# Mutating a minibinder against a Paenibacillus DUF2642 domain-containing protein

Target sequence: MLRRKLMRSLTQIRLMIARLNSRINALQEQVNDLQGTPSSSVMALLRGKLNTRITVETTAGSVFGTLIAIGEDYVQIAEPNGSIAIIPLRSFLSVA

Starting binder sequence: SPPRRVTQPFRYLFTNKKGEPRVVDFTVTAEPAGEPEDVRVTIDNPEVVAEGALRDEDGAFLRLRDKDVGDVFDNPLKFPPQ

The two are predicted to dock like this:
């Protein structure tokens, strides 16, 4: 019982460390991109399309649906089949 | 008022560090877990791990566990209102 709780705590700590490392890497990429590609203009375009139907061309394919959420570096699109597509902005090719 | 249990399919679309396009499909079931604001999450894809405390207003932190590529999705997801 006590050993099992300790192993679960160690697992949670490892997951938190991995999450922190992933966030550090994402922040590093943002710093590297500060010279600025058009991500801020893409975000402005996306905010204007919130709750509208859009088509996004991504590196993994085309996604059509309603733009329902805009996160820091990703969007959520509600597809007609009931699924929510999650697309990181770094995977965007174009928006229509 | 929001539903007590939500089941929502997701598709995560990205390009891994090897340059390969990936699509990860998973379904999340979220339900109240006793105390106010606590949410229990069940995910039907072992490549996706829920982390941290989940709250209705904050959504869920989900990670893509992909040992071959190292990158993970690490942003809160919001469930649509029911």
């Amino acid at each position: 019982m006590l050993r099992r709780k300790l192993m679960r705590s160690l697992t949670q700590i490892r997951l938190m460390i991995a999450r922190l490392n992933s966030r550090i890497n994402a922040l590093q990429e943002q710093v590297n991109d500060l010279q600025g590609t058009p991500s801020s203009s893409v975000m402005a375009l996306l905010r204007g399309k919130l709750n509208t139907r859009i088509t996004v061309e991504t590196t993994a394919g085309s996604v059509f649906g309603t733009l329902i959420a805009i996160g820091e570096d990703y969007v959520q699109i509600a597809e007609p089949n009931g699924s929510i597509a999650i697309i990181p902005l770094r995977s965007f090719l174009s928006v229509a | 008022s929001p539903p007590r249990r939500v089941t929502q399919p997701f598709r995560y679309l990205f390009t891994n560090k090897k340059g390969e396009p990936r699509v990860v499909d998973f379904t999340v079931t979220a339900e109240p877990a006793g105390e106010p604001e606590d949410v229990r999450v069940t995910i039907d894809n072992p490549e996706v791990v829920a982390e941290g405390a989940l709250r209705d207003e904050d959504g869920a932190f989900l990670r893509l566990r992909d040992k071959d590529v190292g990158d993970v999705f690490d942003n809160p997801l919001k469930f649509p209102p029911q």

All structures and binding outcomes here were computed rather than measured.

## Design 1: L13->A

Once L13->A was introduced, the design became a far weaker binder in the prediction. In binder strand 1, L13 had rested against target A60, V63 and A85 and formed a backbone hydrogen bond with I86. Alanine gave no reliable pose, suggesting that leucine's hydrophobic bulk anchored the strand. L13 was kept.

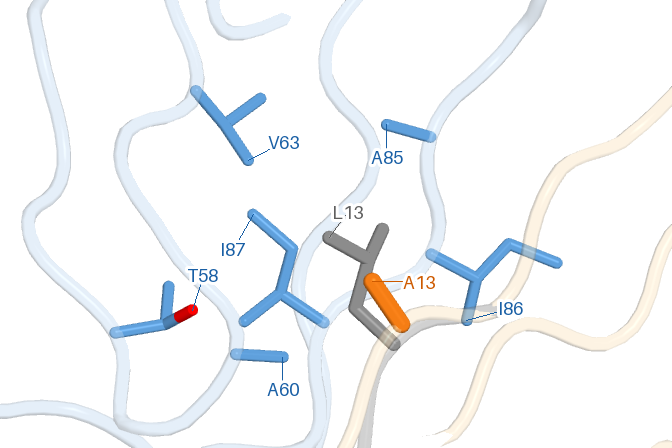
L13->A, with the old side chain gray, the new one orange, and target T58, A60, V63, A85, I86 and I87 blue. Here and below, any dashes link polar atoms that lie close in one sampled model; some don't hold up in repeat predictions, and the text doesn't count them.

## Design 2: D25->E

Applied to the starting binder, D25->E was predicted to benefit binding, and this design became the parent sequence. Neither residue at this strand 2 position touched the target consistently. Glutamate kept the charge and added one methylene, and the pose shifted, but the contacts did not explain the gain.

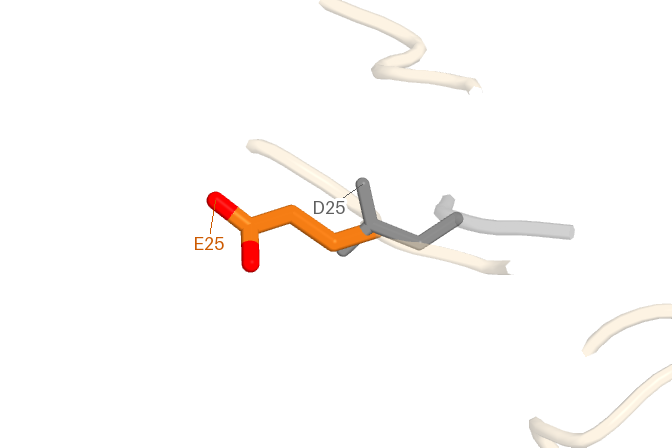
D25->E, with no target residue near enough to draw.

## Design 3: P21->A

In the P21->A variant, predicted recognition of the target was far poorer. P21, in binder strand 2, had lain against target A60. Alanine contacted both T59 and A60, but the pose moved and binder L13 lost its contact with target V63. Proline's rigid ring may have helped seat the neighboring strand, and it was retained.

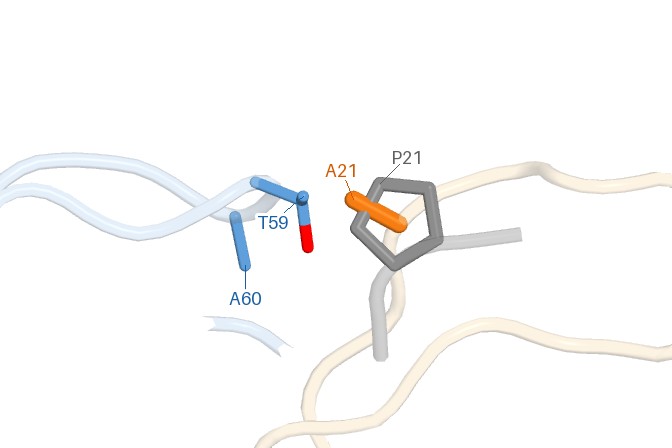
P21->A beside target T59 and A60, with the old binder overlaid on the new pose.

## Design 4: N75->V

After N75->V, the binder showed a computed gain in affinity, and the mutation joined the parent sequence. In strand 6, asparagine had hydrogen-bonded to and packed against target Y74, whereas valine only grazed Q76 and I86. As the pose shifted, binder D71 regained a salt bridge with target R90, binder F73 regained packing against target Y74, and the binder D74 backbone hydrogen-bonded to that tyrosine. The benefit probably came from this reseating of the strand.

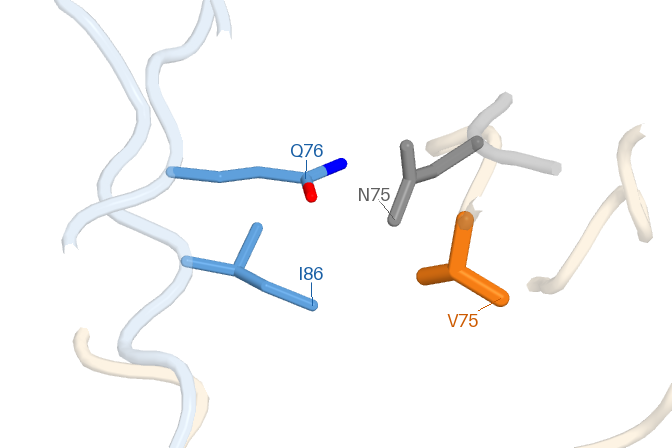
N75->V near target Q76 and I86, with the old binder overlaid on the new pose.

## Design 5: L13->W

With L13->W introduced, modelled binding became far weaker. Tryptophan preserved leucine's contacts, added packing against target T58 and I87, and hydrogen-bonded to T58. However, the pose changed and binder T15 lost its hydrogen bond to target T59. Together with the alanine result, this suggested a site sized for leucine, where extra contacts could not offset a poor fit. L13 stayed.

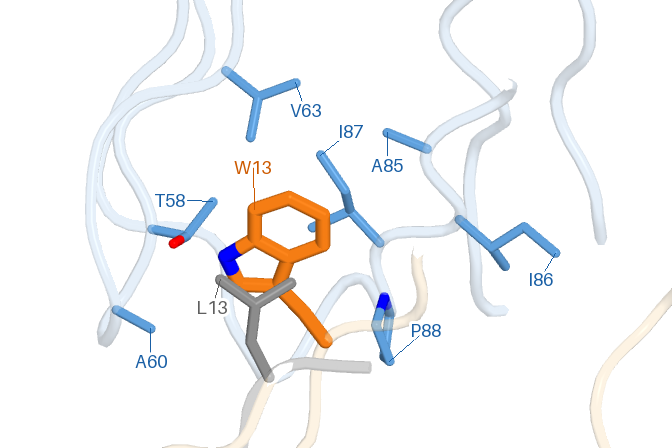
L13->W among target T58, A60, V63, A85, I86, I87 and P88, with the old binder overlaid on the new pose.

## Design 6: F61->Y

F61->Y was predicted to be neutral for binding the target. In this pose, neither ring made a lasting target contact from strand 5, so the added hydroxyl apparently had no partner there. The parent sequence kept phenylalanine.

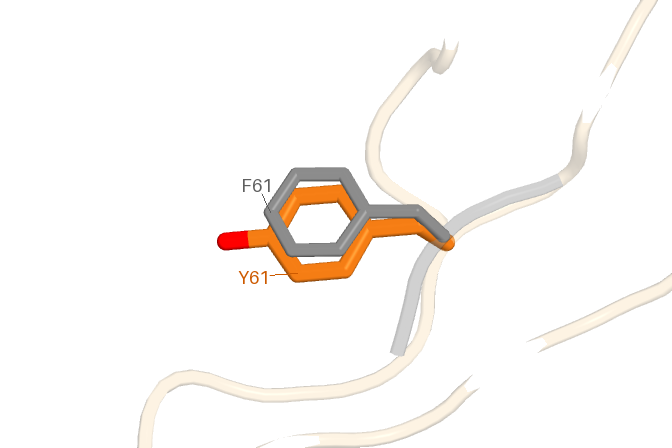
F61->Y, with the old binder overlaid on the new pose and no target residue within drawing range.

## Design 7: D66->I

In the D66->I variant, computed recognition of the target was better, and the mutation was carried forward. Neither side chain engaged the target steadily from strand 5. Elsewhere, binder L54 gained packing against target M16, and binder F61 against target A18. Replacing a charge with a branched, strand-favoring residue may have helped present the binder's sheet to that target helix.

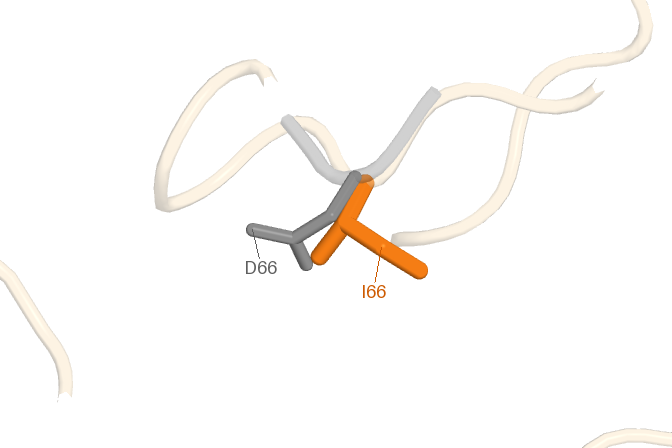
D66->I, with the old binder overlaid on the new pose and no target residue close enough to show.

## Design 8: T15->W

After T15->W, the binder lost predicted affinity relative to the parent sequence. Like threonine at this strand 1 position, tryptophan hydrogen-bonded to target T59. It also packed against T59 and made a backbone hydrogen bond to R90, but binder F61 lost contact with target A18. The large indole may have disturbed the wider fit, and it was not adopted.

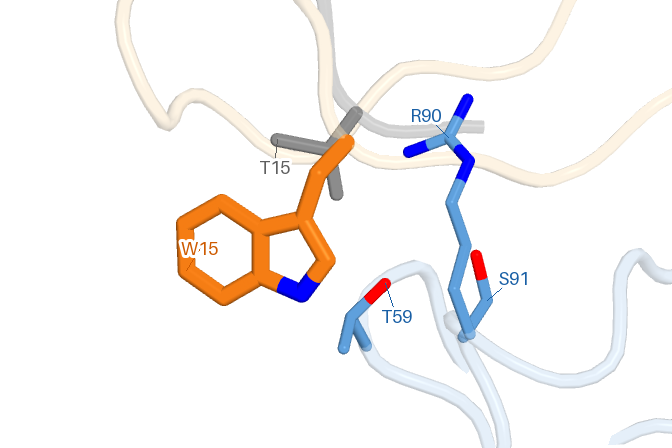
T15->W beside target T59, R90 and S91.

## Design 9: G52->M

Once G52->M was introduced, the design was predicted to bind neither more tightly nor more weakly. In strand 4, glycine had brushed target T11 and L15, while methionine brushed A18. Binder E35 and E37 gained salt bridges with target R4 and R8, respectively, and binder P36 packed against R8. Meanwhile, binder L54 lost target M16 and binder F61 lost target R19. These changes may have cancelled out, and G52 remained.

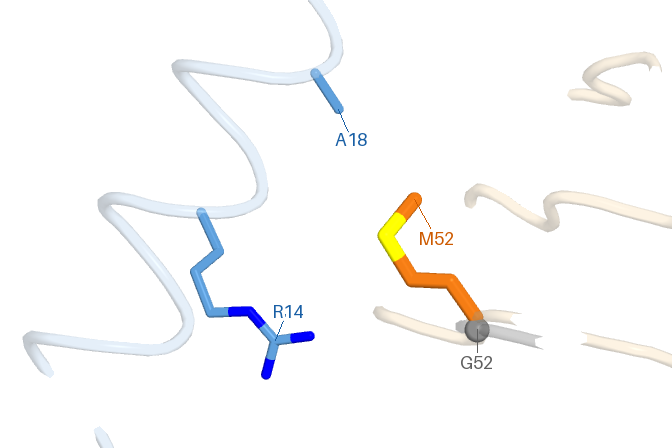
G52->M near target R14 and A18, with the old binder overlaid on the new pose.

## Design 10: V75->M

Applied to the parent sequence, V75->M was predicted to be detrimental to binding. Both residues only skimmed target Q76 and I86, but with methionine the binder D74 backbone lost its hydrogen bond to target Q76. Compact, branched valine may have supported strand 6 better than either methionine or asparagine, and it was kept.

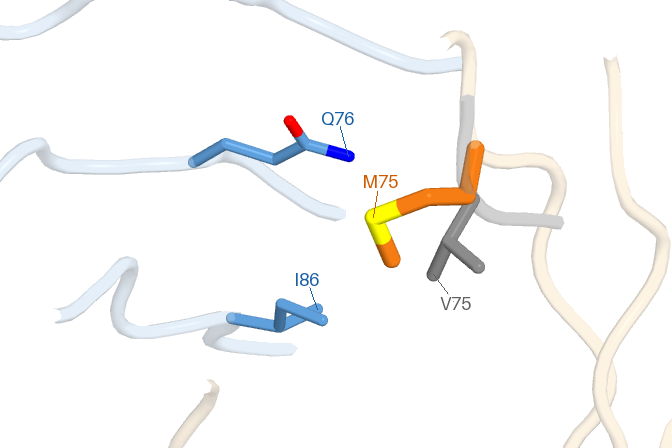
V75->M next to target Q76 and I86.

## Design 11: D38->Y

In the D38->Y variant, modelled recognition of the target was intact. The loop aspartate had formed a salt bridge with target R8, whereas tyrosine found no stable partner. Binder L54 also lost target M16, and binder D56 its salt bridge with target R19, while the binder T15 backbone gained a hydrogen bond to target R90. These helix contacts appeared dispensable or replaceable. The parent sequence was unchanged.

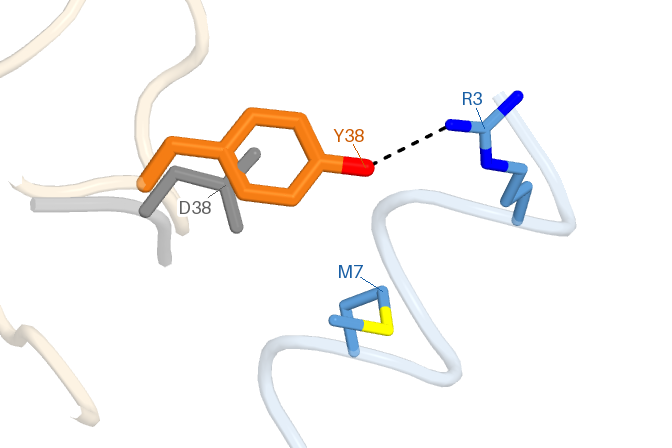
D38->Y with target R3 and M7, the old binder overlaid on the new pose.

## Design 12: Y12->L

After Y12->L, the binder showed a large loss in computed affinity. Both residues packed against target I86 and P88 from strand 1. Binder F14 and F73 gained packing against target P88, as did binder V75 against I86. However, the binder P9 backbone lost a hydrogen bond to target S83, and binder L54 left target L15 and M16. The broad aromatic ring may have maintained a spacing that leucine could not. Y12 was retained.

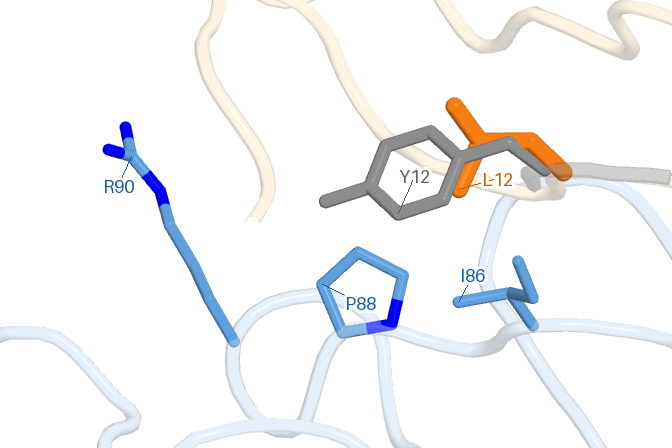
Y12->L with target I86, P88 and R90.

## Design 13: E35->D

With E35->D in place, predicted binding was neither tighter nor weaker. The loop glutamate had only glanced off target R8, and the shorter aspartate made no persistent contact, so there was probably little to lose. E35 stayed.

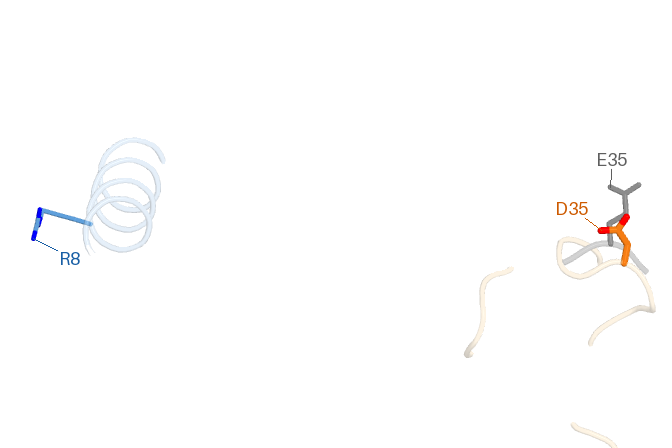
E35->D near target R8.

## Design 14: D38->A

D38->A was predicted to be neutral for binding. Alanine removed the binder loop's salt bridge with target R8 and supplied no replacement. As with tyrosine, the result suggested that this charge pair contributed little, as is common where water competes for both partners. The mutation was not carried forward.

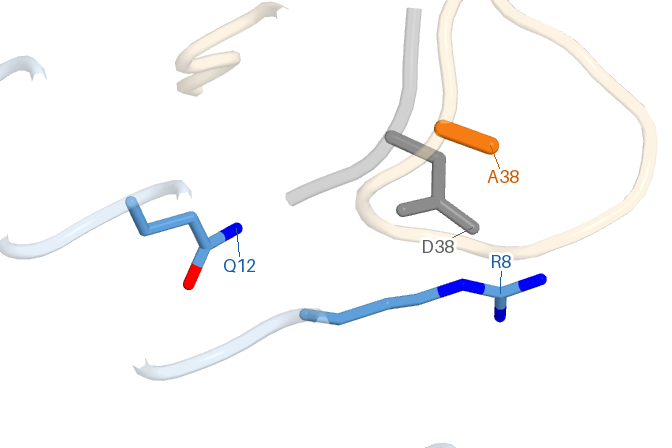
D38->A with target R8 and Q12.

## Design 15: T15->P

In the T15->P variant, predicted recognition of the target was preserved. Proline gave up threonine's hydrogen bond to target T59 and instead lay against R90 and S91. The position seemed to accept either compact residue more readily than tryptophan, with no strict need for the hydrogen bond. The parent sequence kept T15.

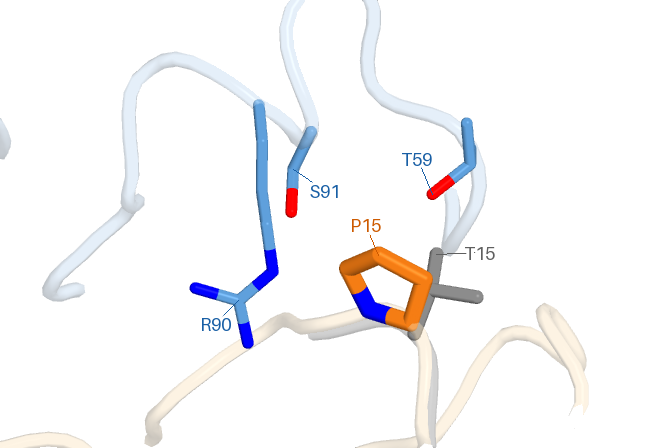
T15->P beside target T59, R90 and S91.

## Design 16: D71->E

After D71->E, computed affinity fell below that of the parent sequence. Both acids formed a salt bridge from strand 6 to target R90, but with glutamate, binder L54 lost its packing against target M16. The longer side chain may have satisfied the charge pair at the expense of the fit elsewhere. D71 was kept.

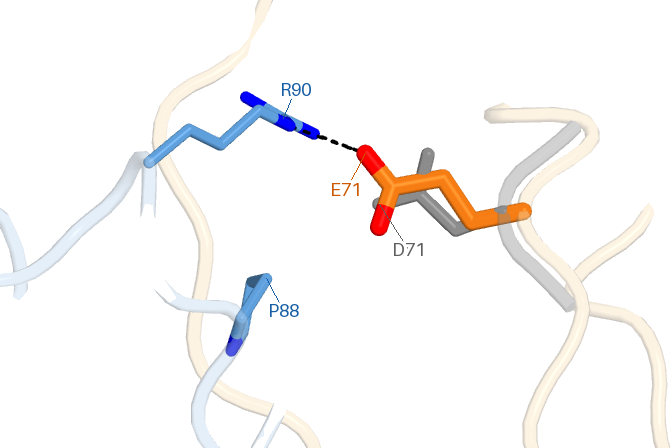
D71->E with target P88 and R90.

## Design 17: F14->Y

Once F14->Y was introduced, modelled binding stayed about the same. Both strand 1 rings made only light contact with target T59, A60, P88, R90 and S91, and the hydroxyl added no hydrogen bond to the target. F14 remained.

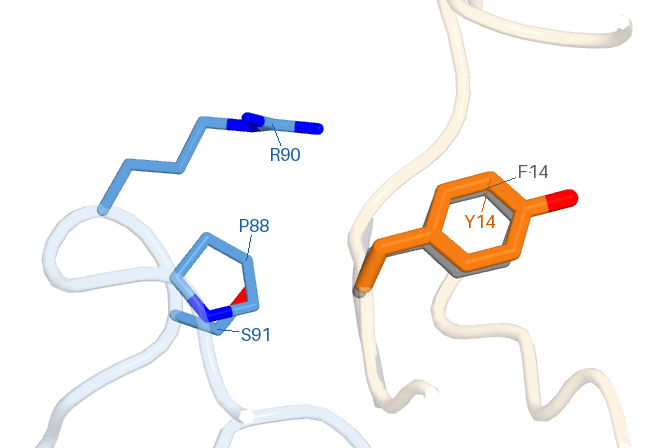
F14->Y near target P88, R90 and S91.

## Design 18: E37->I

Applied to the parent sequence, E37->I was predicted to be neutral for binding. The loop residue exchanged a faint contact with target Q12 for one with R8, and binder L54 lost target M16. This peripheral position seemed indifferent to the loss of charge, and the mutation was not adopted.

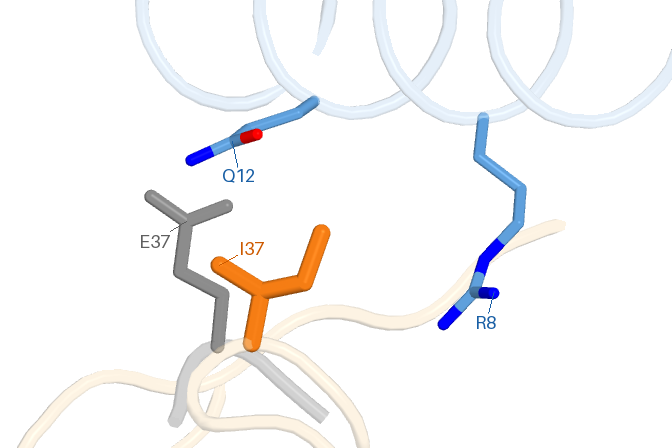
E37->I near target R8 and Q12.

## Final design

The best design was design 7, carrying D25->E/D66->I/N75->V. It was predicted to bind far better than the starting binder, and its interface was modelled with confidence.

Final binder sequence: SPPRRVTQPFRYLFTNKKGEPRVVEFTVTAEPAGEPEDVRVTIDNPEVVAEGALRDEDGAFLRLRIKDVGDVFDVPLKFPPQ

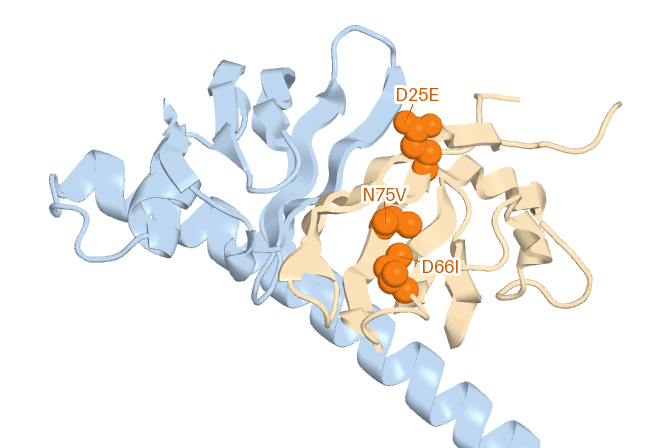
The final complex, with the target pale blue, the binder pale orange, and the side chains from D25->E/D66->I/N75->V as orange spheres.

## What this target wants from a binder

The predictions favored a binder strand paired backbone to backbone with target I84 and I86, here through binder P9, R11 and L13. Along it, binder F10 and Y12 covered the hydrophobic surface of target I84, I86 and P88, while binder R11 paired with target E79. The clearest preferences in the binder were an aromatic ring at 12, a medium-sized aliphatic side chain at 13, and proline at 21 against target T59 and A60.

In binder strand 6, the favored arrangement had a short acid at 71 facing target R90, F73 against target Y74 and I86, and valine at 75. Binder L54 and F61 covered the target helix around L15 to R19. The retained E25, I66 and V75 made little or no direct contact, so their predicted benefit probably came from how they positioned the binder.

The predictions argued against shrinking or enlarging binder L13, replacing Y12 with leucine or P21 with alanine, placing tryptophan at 15, and lengthening the side chains at 71 or 75. Mutations at binder loop positions 35, 37 and 38 made little difference. Overall, the predictions favored preserving the fit of the paired strands over simply adding contacts.